Engineer: The surface this antibody Fv covers is a patch of strands and loops on a TfoX N-terminal domain-containing protein, where neighbouring methionines lie among tyrosines and basic side chains.

The target sequence is: MATSKEGKDFILEQTSLLDCVTARPMMGEYLLYNDGLLFGGIYDERLLVKIVPENEKYNMEEVIPYKGAKPMYHLEETWNRELVRDIILDTCKGLPINTKK

The starting binder is: VH: EVQLVESGAEVKKPGSSVKVSCKASGIIYDVDIAHWVRQAPGQGLEWMGGINVNEGSTYYAQKFQGRVTITADESTSTAYMELSSLRSEDTAVYYCARTEPKEGYSTLVWGQGTTVTVSS VL: QSALTQPASVSGSLGQSVTISCTGTSSDIGRSNSVSWYQQHPGKAPNLMIYEDIRASGVSNRFSGSKSGNTASLTISGLQAEDEADYYCSSFISFLDLVFGGGTKLTVL

Predicted complex (target, then binder):
């Protein structure tokens, strides 16, 4: 167990400038979707987004979400809802359409 | 539910390699994790390693590090396990198991198993 | 790699109840939300019986699961001959890391 329901609810509140962000629980963490497009997740209470060229400009720290995984970017400034929106939108721009559910 | 079909039984000589495949069909999840688990005759289940089919990232049991290679082809939803330098004690049924989410929990769906026999 | 500890064998008479234990660390069991039980008859792949405390679809209500501290338990009530099988607990350590117990042979007397 790594991410509480309360931690997930708090992070989703920080995405409120976007209308269609949803979370799906998986293995004690949460997968995050924007309008059905998987862009990241919540791992050990941390908001992580997939690494794409479009979000490199935000200078986020690379972290490993779980043993063996590819790196993701840690969005640390979750209180800044405009930044959260901008990062999620830029992340989604860099993702293939076929990851959308 | 995901459905898994493994490749057919194999008879191998010591020192050779075997590669087993596991094709998923039906519902394919957007985070698709495959595990390889073997079972020698009369013995328990032994985890060998796992792979994220979407990314190709892997994690191996220490016992098999250096002899096992797990790969995947996302376009066909197929995972592969290759075990090299085979010995008689590698005779076992090799199962693939895929993670299936169930209402916030995760479980495993199992393939039918592939019998690998290593003998001279 | 961690391993989960199960008794090698348990036995019970028809109609009785048995409990199979599965002990690990707090990360493997106590704080895990992905502890599962699989039944395996000879020559067959394992079948999911219980995940956490929830019965898988089609599984008899004679099977129940629970967890206390770092020990998960499978209880089978009203033992029947068909319950004679090997039983494995498992836990997801992480997305790519999985652990099994050593297995328990259940004999129905």
């Amino acid at each position: 167990m790594a991410t509480s329901k309360e931690g997930k609810d708090f992070i989703l509140e920080q995405t409120s400038l976007l209308d269609c962000v949803t979370a799906r629980p998986m293995m004690g963490e949460y997968l995050l979707y924007n309008d059905g497009l998987l862009f990241g997740g919540i791992y050990d209470e941390r908001l992580l987004v997939k690494i794409v060229p479009e979000n490199e400009k935000y200078n986020m720290e690379e972290v490993i979400p779980y043993k063996g995984a590819k790196p993701m970017y840690h969005l640390e400034e979750t209180w800044n809802r405009e930044l959260v929106r901008d990062i999620i939108l830029d992340t989604c721009k860099g993702l293939p359409i076929n990851t959308k559910k | 539910e995901v459905q898994l079909v493994e490749s057919g039984a194999e008879v191998k000589k010591p020192g050779s390699s075997v590669k087993v495949s596991c094709k998923a069909s039906g519902i394919i999840y957007d985070v698709d994790i495959a595990h390889w688990v073997r079972q020698a005759p009369g013995q328990g289940l032994e985890w060998m390693g796992g792979i994220n089919v979407n990314e190709g990232s892997t994690y191996y049991a220490q016992k098999f590090q250096g002899r096992v290679t797990i790969t995947a082809d996302e376009s066909t939803s197929t995972a592969y396990m290759e075990l090299s330098s085979l010995r008689s004690e590698d005779t076992a049924v090799y199962y693939c198991a895929r993670t299936e989410p169930k209402e916030g929990y995760s479980t495993l769906v199992w393939g039918q198993g592939t019998t690998v026999t290593v003998s001279s | 790699q961690s391993a989960l500890t199960q008794p090698a064998s348990v036995s019970g008479s028809l109609g009785q109840s048995v409990t199979i234990s599965c002990t690990g660390t707090s990360s493997d069991i106590g704080r895990s939300n992905s502890v599962s039980w699989y039944q395996q008859h000879p020559g067959k792949a394992p079948n999911l019986m219980i995940y956490e405390d929830i019965r898988a679809s089609g599984v008899s209500n004679r099977f129940s699961g629970s967890k206390s501290g770092n020990t998960a338990s499978l209880t089978i009530s009203g033992l029947q001959a068909e319950d004679e099988a090997d039983y494995y607990c498992s836990s997801f350590i992480s997305f790519l890391d999985l652990v099994f117990g050593g297995g328990t042979k259940l004999t129905v007397l």

How does the binder sit on that patch?

Analyst: All structures and binding effects here are computed estimates that only experiments could confirm. Numbering runs sequentially along each chain.

Light-chain Phe95 in CDR-L3 nestles among target Met26, Met27, Glu29, Tyr43 and Tyr66. Light-chain Phe92 and CDR-H3 also meet target Met27. On one flank, heavy-chain Asp30 forms a salt bridge with target Arg24, and on another, CDR-H2 follows the target loop from Tyr66 to Lys70.

Engineer: The first round pairs heavy-chain I28T in CDR-H1 with light-chain S32P in CDR-L1. What happens?

Analyst: It ranks better than the start and becomes the running best. Neither position holds a steady target contact before or after. Elsewhere, light-chain Arg31 gains a hydrogen bond to the target Met27 backbone, while heavy-chain Asp30 loses its salt bridge. A change in loop shape is plausible, but the contacts do not clearly explain the gain.

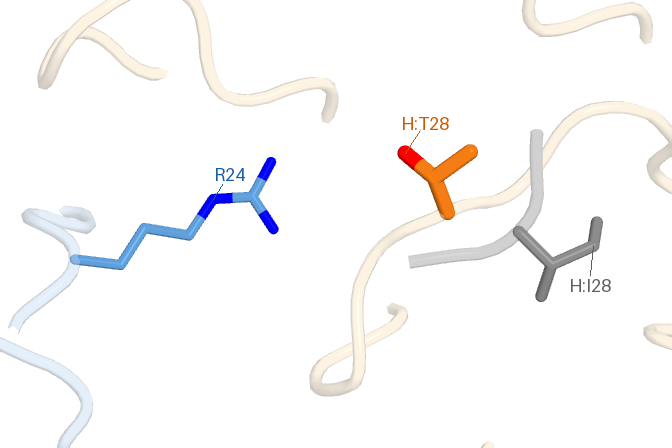
Heavy-chain I28T is shown near target Arg24, with the old binder laid onto the new pose, the old side chain gray, the new one orange and the target blue. The close-ups each come from a single predicted structure, whose polar contacts are dashed; the discussion ignores those that don't recur across predictions.

Engineer: What about heavy-chain V31T in CDR-H1 with N52I in CDR-H2?

Analyst: Predicted binding is far weaker. Heavy-chain Val31 rests against target Met26 and Leu31, and heavy-chain Asn52 hydrogen-bonds to target Tyr66. The variant cannot be placed reliably. Putting a hydroxyl into a greasy contact could be costly, as could removing a hydrogen-bonding amide.

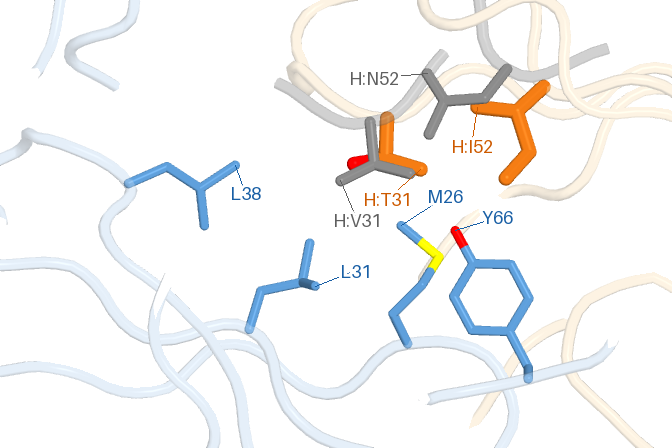
Heavy-chain V31T and N52I appear with target Met26, Leu31, Leu38 and Tyr66.

Engineer: And heavy-chain Y29E in CDR-H1 with S106G in CDR-H3?

Analyst: The predicted effect is positive, and both substitutions carry forward. Heavy-chain Tyr29 leans on target Arg24, whereas glutamate complements its charge with a salt bridge. Heavy-chain Gly106 only grazes target Met27, which the serine contacts more fully. That methionine also loses heavy-chain Thr99 but gains a backbone hydrogen bond with heavy-chain Gly104. Either substitution could account for the improvement.

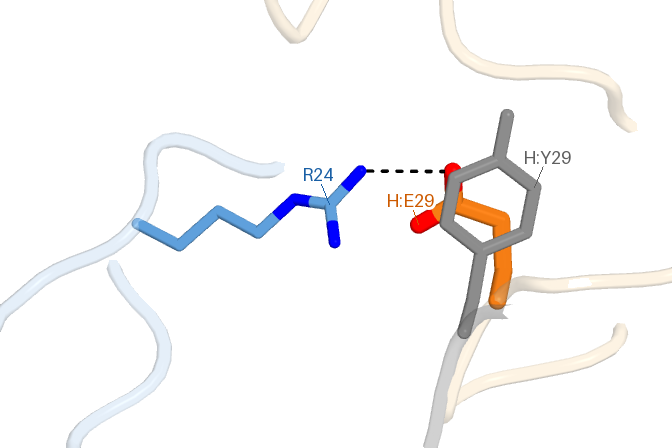
Heavy-chain Y29E is drawn beside target Arg24.

Engineer: Suppose heavy-chain E29Y restores the tyrosine, alongside E100S in CDR-H3.

Analyst: It ranks about the same, so the running best stays. Heavy-chain Tyr29 trades the salt bridge for contact with target Arg24 and Met26 and a hydrogen bond to the Pro25 backbone. Heavy-chain position 100 has no lasting contact either way. Among other rearrangements, heavy-chain Asp30 takes over the pairing with target Arg24, which may compensate.

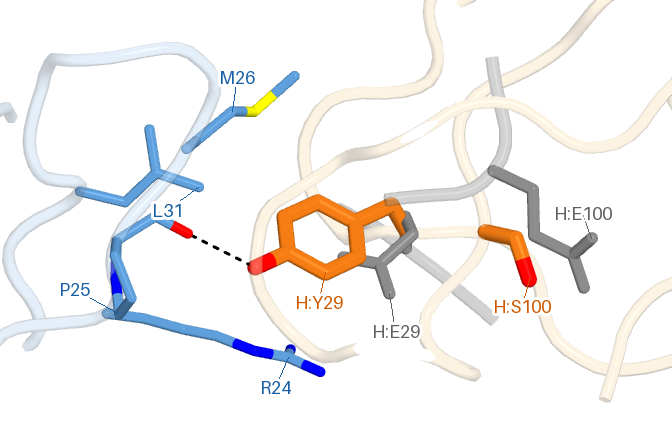
Heavy-chain E29Y and E100S are shown with target Arg24, Pro25, Met26 and Leu31.

Engineer: How does heavy-chain E29Y fare with light-chain F95I in CDR-L3?

Analyst: That pair is expected to hurt. Light-chain Ile95 keeps target Met27 and Tyr66 but misses Met26, Glu29 and Tyr43, suggesting that a branched side chain cannot span what the ring does. Heavy-chain Tyr29 also gives up the salt bridge and here only brushes target Arg24, so the blame may be shared.

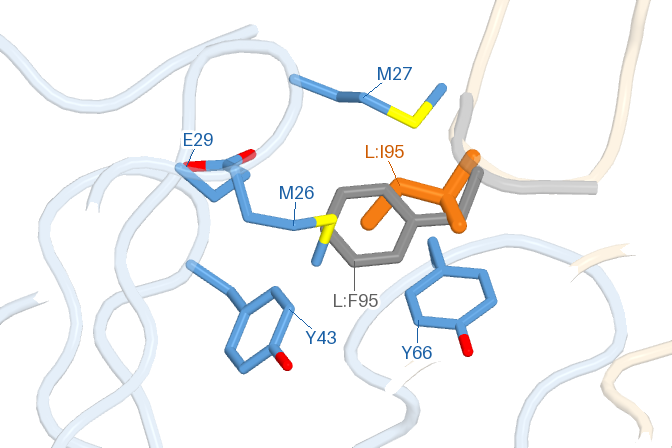
Light-chain F95I appears among target Met26, Met27, Glu29, Tyr43 and Tyr66.

Engineer: What do heavy-chain S57L and Y59Q do in CDR-H2?

Analyst: They make a far poorer predicted binder. Heavy-chain Leu57 keeps the serine's contact with target Ala69 and adds Gly68, while heavy-chain Gln59 meets target Lys67 as the tyrosine does. However, the pose shifts, and light-chain Arg31 loses its hydrogen bond to target Met27. Leucine may crowd the loop, or glutamine may support the lysine's long aliphatic stem less well than a ring.

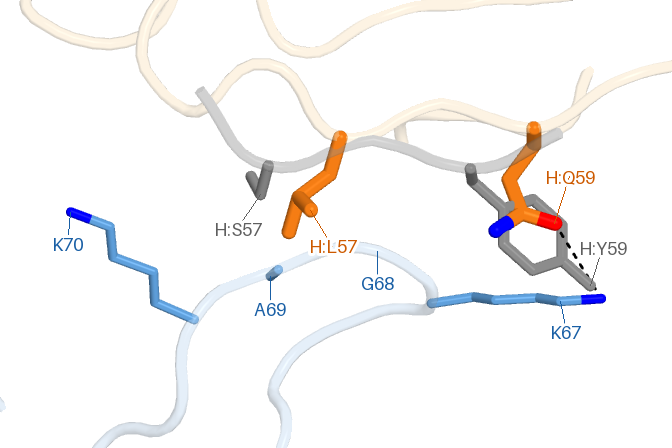
Heavy-chain S57L and Y59Q are drawn with target Lys67, Gly68, Ala69 and Lys70.

Engineer: This round puts phenylalanines into CDR-H2 and CDR-H3, through heavy-chain N52F and P101F. How does it rank?

Analyst: It ranks worse. Heavy-chain Phe52 replaces the hydrogen bond to target Tyr66 with packing against Tyr66 and Gly68. Heavy-chain Phe101 retains the proline's contact with target Met26, adding Met27 and a backbone hydrogen bond to Arg24. The binder shifts, and although CDR-H2 gains hydrogen bonds, light-chain Phe95 loses target Glu29 and Tyr43. The new contacts may come at the expense of a better existing fit.

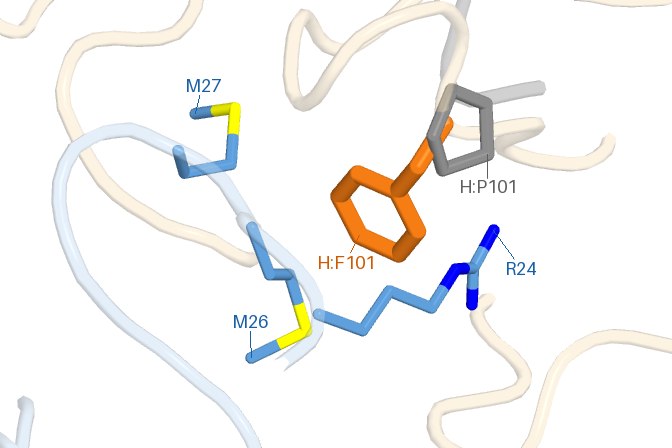
Heavy-chain P101F is shown with target Arg24, Met26 and Met27.

Engineer: What about arginines in both CDR3 loops, heavy-chain E103R and light-chain S94R?

Analyst: The predicted effect is strongly negative. Heavy-chain Glu103 only skims target Pro25, and light-chain Ser94 lightly touches target Met27, Tyr66 and Lys67, so the old contacts explain little. No dependable pose emerges for the variant. Bulky positive side chains near target Arg24 and Lys67 are one possible cause.

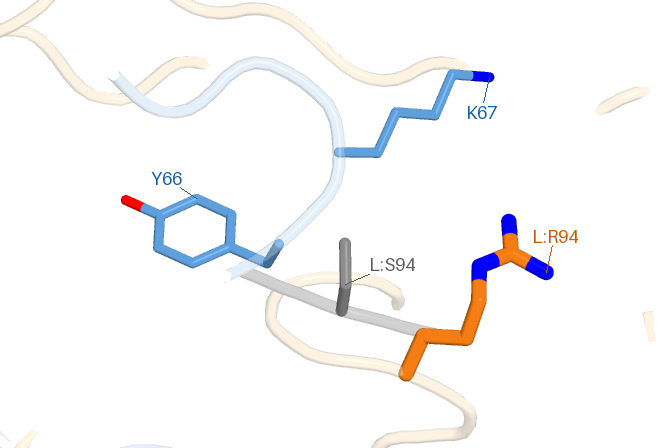
Light-chain S94R appears beside target Tyr66 and Lys67.

Engineer: How about heavy-chain S57Y with light-chain L96K in CDR-L3?

Analyst: That variant ranks far worse, and its placement is too uncertain to give new contacts. In the running best, heavy-chain Ser57 sits against target Ala69, and light-chain Leu96 covers target Tyr66 and Gly68. The same loop thus faces both a larger residue and a charge in place of a hydrophobic partner, and either might disrupt it.

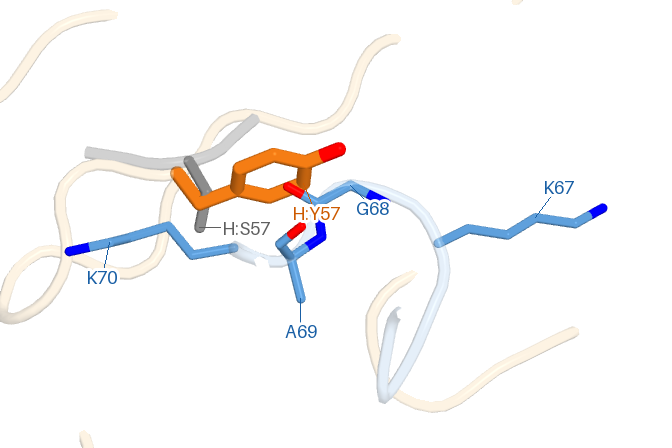
Heavy-chain S57Y is shown with target Lys67 through Lys70, with the variant laid onto the earlier design's pose.

Engineer: And glutamines, through heavy-chain E29Q and S57Q?

Analyst: Predicted binding is weaker. Neutral heavy-chain Gln29 loses the salt bridge to target Arg24 and finds no steady partner. Heavy-chain Gln57 reaches beyond target Ala69 to Gly68 and Lys70, but heavy-chain Asn52 loses its hydrogen bond to target Tyr66. Leucine, tyrosine and glutamine at heavy-chain position 57 all accompany losses, hinting that small is preferable, though none is tested alone.

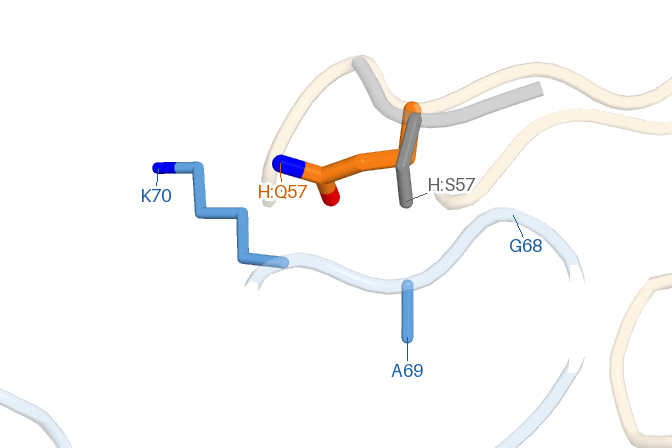
Heavy-chain S57Q is drawn with target Gly68, Ala69 and Lys70.

Engineer: What follows from light-chain P32M and F95H?

Analyst: Together they are expected to hurt. Light-chain Met32 keeps the contact that the proline now makes with target Ala2 and adds Gly28. Light-chain His95 holds target Met27, Tyr43 and Tyr66 but lets go of Met26 and Glu29. Hydrogen bonds from heavy-chain Asn52 and light-chain Arg31 also disappear. The smaller, more polar ring probably suits this largely hydrophobic site less well.

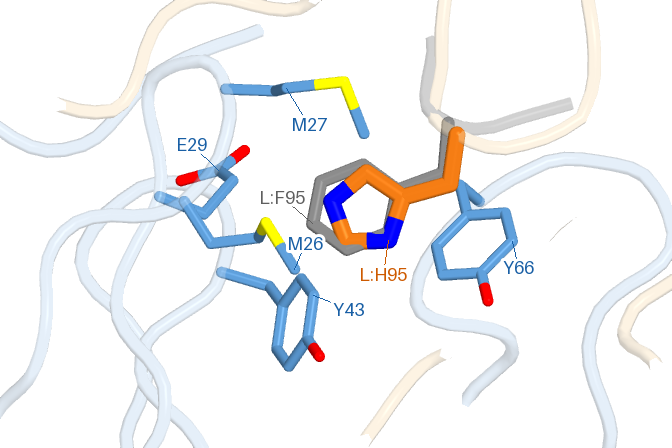
Light-chain F95H appears with target Met26, Met27, Glu29, Tyr43 and Tyr66.

Engineer: What if heavy-chain G104E and G106S replace the CDR-H3 glycines?

Analyst: The predicted effect is roughly neutral, and neither is kept. Heavy-chain Glu104 lies against target Pro25 in place of the glycine's backbone hydrogen bond to Met27. Meanwhile, heavy-chain Ser106 and Thr99 regain their packing with that methionine, so the exchanges may cancel.

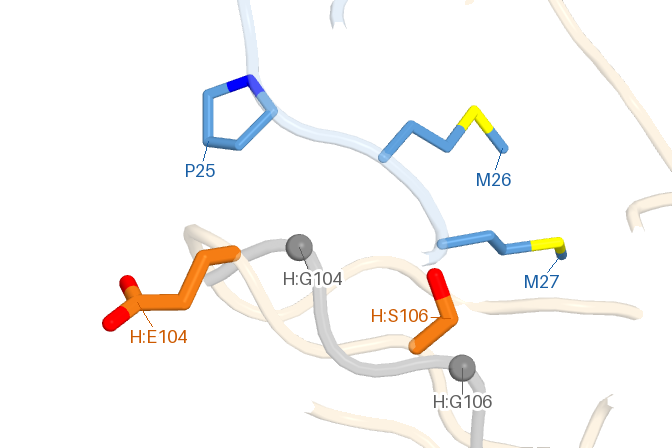
Heavy-chain G104E and G106S are shown with target Pro25, Met26 and Met27.

Engineer: How does heavy-chain T58S in CDR-H2 do with light-chain F92Y in CDR-L3?

Analyst: It is a poorer predicted binder. Heavy-chain position 58 only grazes target Gly68 with either residue, and both rings at light-chain position 92 rest on target Met27. The added hydroxyl might be awkward to bury, but the contacts leave this result unexplained.

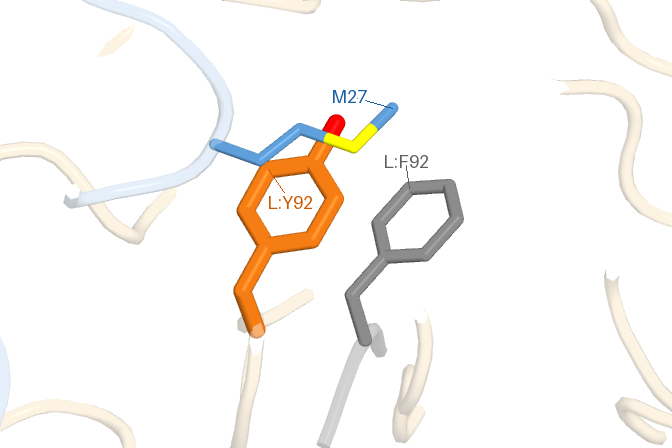
Light-chain F92Y is drawn beside target Met27.

Engineer: And light-chain P32S with S34L, both in CDR-L1?

Analyst: Predicted binding is stronger, and this becomes the running best. Light-chain Ser34 has no steady partner, whereas leucine reaches target Met27, a good match for a nonpolar side chain. Light-chain Ser32, the starting residue, swaps the proline's packing against target Ala2 for glancing contact with Ala2, Thr3, Ser4 and Gly28.

The pose shifts too. Heavy-chain Ile33 joins target Met27, heavy-chain Asp30 pairs with target Arg24 again, and heavy-chain Ser57 hydrogen-bonds to the target Gly68 backbone. Heavy-chain Pro101 and Gly104 and light-chain Arg31 give up contacts. Better enclosure of the methionine is a plausible reason for the gain, though the leucine's share is not isolated.

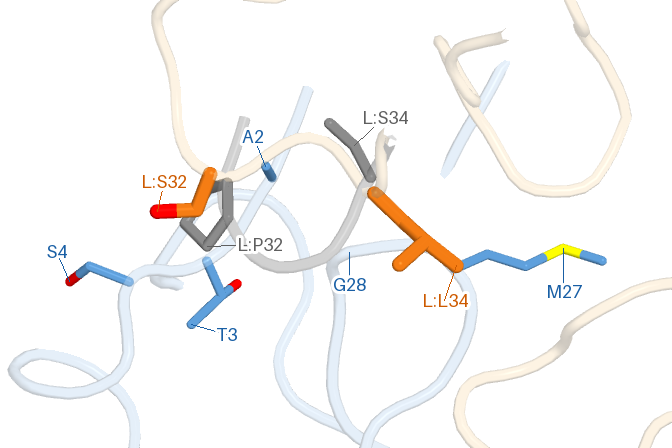
Light-chain P32S and S34L appear with target Ala2, Thr3, Ser4, Met27 and Gly28, with the old binder laid onto the new pose.

Engineer: From there, what do light-chain F92V and L96D do?

Analyst: They are expected to hurt badly, and the variant has no trustworthy pose. Light-chain Phe92 covers target Met27, which valine may be too short to do. Aspartate puts a charge where light-chain Leu96 lies against target Tyr66 and Gly68. Opposite charges at that position both accompany large losses, which suggests that its hydrophobic character matters.

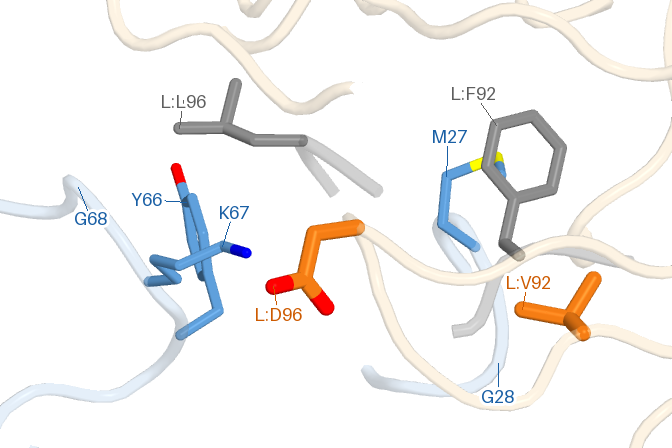
Light-chain F92V and L96D are shown with target Met27, Gly28, Tyr66, Lys67 and Gly68.

Engineer: What about light-chain F92D with S94G?

Analyst: This round ranks far worse. Light-chain Asp92 still meets target Met27, but a carboxylate is probably a poor stand-in for a ring there. Light-chain Gly94 loses the serine's contact with target Tyr66. Further away, heavy-chain Asp30 loses its salt bridge, heavy-chain Glu55 its contact with target Lys70, and heavy-chain Tyr105 its backbone hydrogen bond with target Met27.

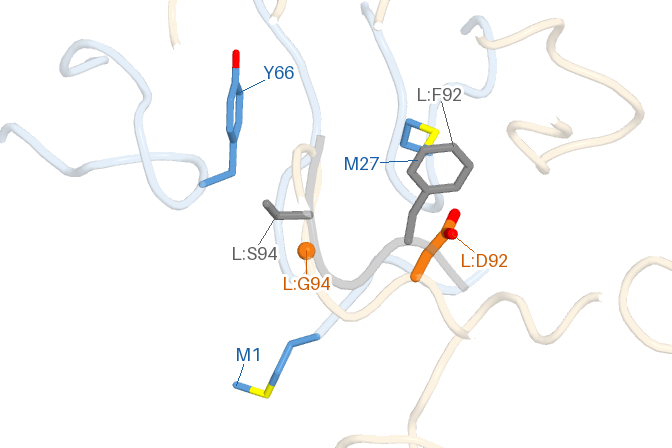
Light-chain F92D and S94G are drawn with target Met1, Met27 and Tyr66.

Engineer: And heavy-chain E29D with light-chain F95H?

Analyst: Predicted binding is much weaker, with no reliable placement to show new contacts. Aspartate keeps the charge of heavy-chain Glu29 but may be too short for its salt bridge to target Arg24. Histidine again replaces light-chain Phe95, which now touches target Leu31 as well as its earlier partners. Both could contribute.

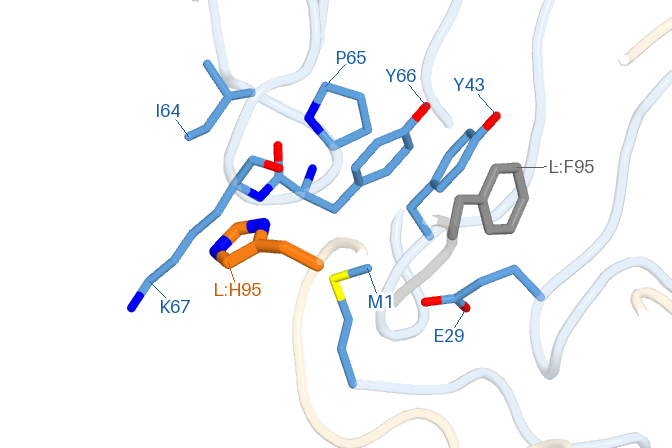
Light-chain F95H is shown with target residues including Glu29, Tyr43 and Tyr66, with the variant laid onto the earlier design's pose.

Engineer: Which design ranks best overall?

Analyst: The one with heavy-chain I28T, Y29E and S106G and light-chain S34L, which ranks far better than the start and has a confidently predicted interface.

Its sequence is: VH: EVQLVESGAEVKKPGSSVKVSCKASGITEDVDIAHWVRQAPGQGLEWMGGINVNEGSTYYAQKFQGRVTITADESTSTAYMELSSLRSEDTAVYYCARTEPKEGYGTLVWGQGTTVTVSS VL: QSALTQPASVSGSLGQSVTISCTGTSSDIGRSNLVSWYQQHPGKAPNLMIYEDIRASGVSNRFSGSKSGNTASLTISGLQAEDEADYYCSSFISFLDLVFGGGTKLTVL

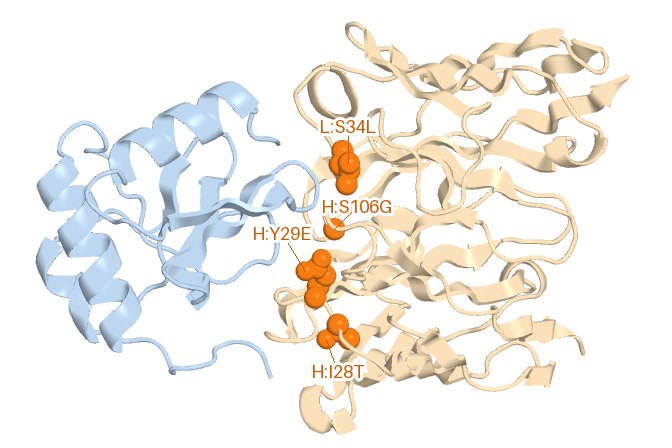
The whole final complex shows the target in pale blue and the binder in pale orange, with side chains that differ from the start as orange spheres.

Engineer: So what does this target want from a binder?

Analyst: The predictions favor a hydrophobic surround for target Met26, Met27 and Tyr66. That means phenylalanines at light-chain positions 92 and 95, leucines at light-chain positions 34 and 96, and aliphatic side chains at heavy-chain positions 31 and 33. They also favor an acid within reach of target Arg24, supplied by heavy-chain Glu29 or Asp30. Along the target loop from Tyr66 to Lys70, they prefer a small heavy-chain Ser57 and an aromatic heavy-chain Tyr59, with heavy-chain Asn52 left polar.

Because the substitutions come in pairs, each single-position preference is an inference. Taken together, the predictions argue against shrinking the CDR-L3 rings or making them polar, putting charges into that loop's contact positions, and adding bulk to CDR-H2, even where it creates new contacts.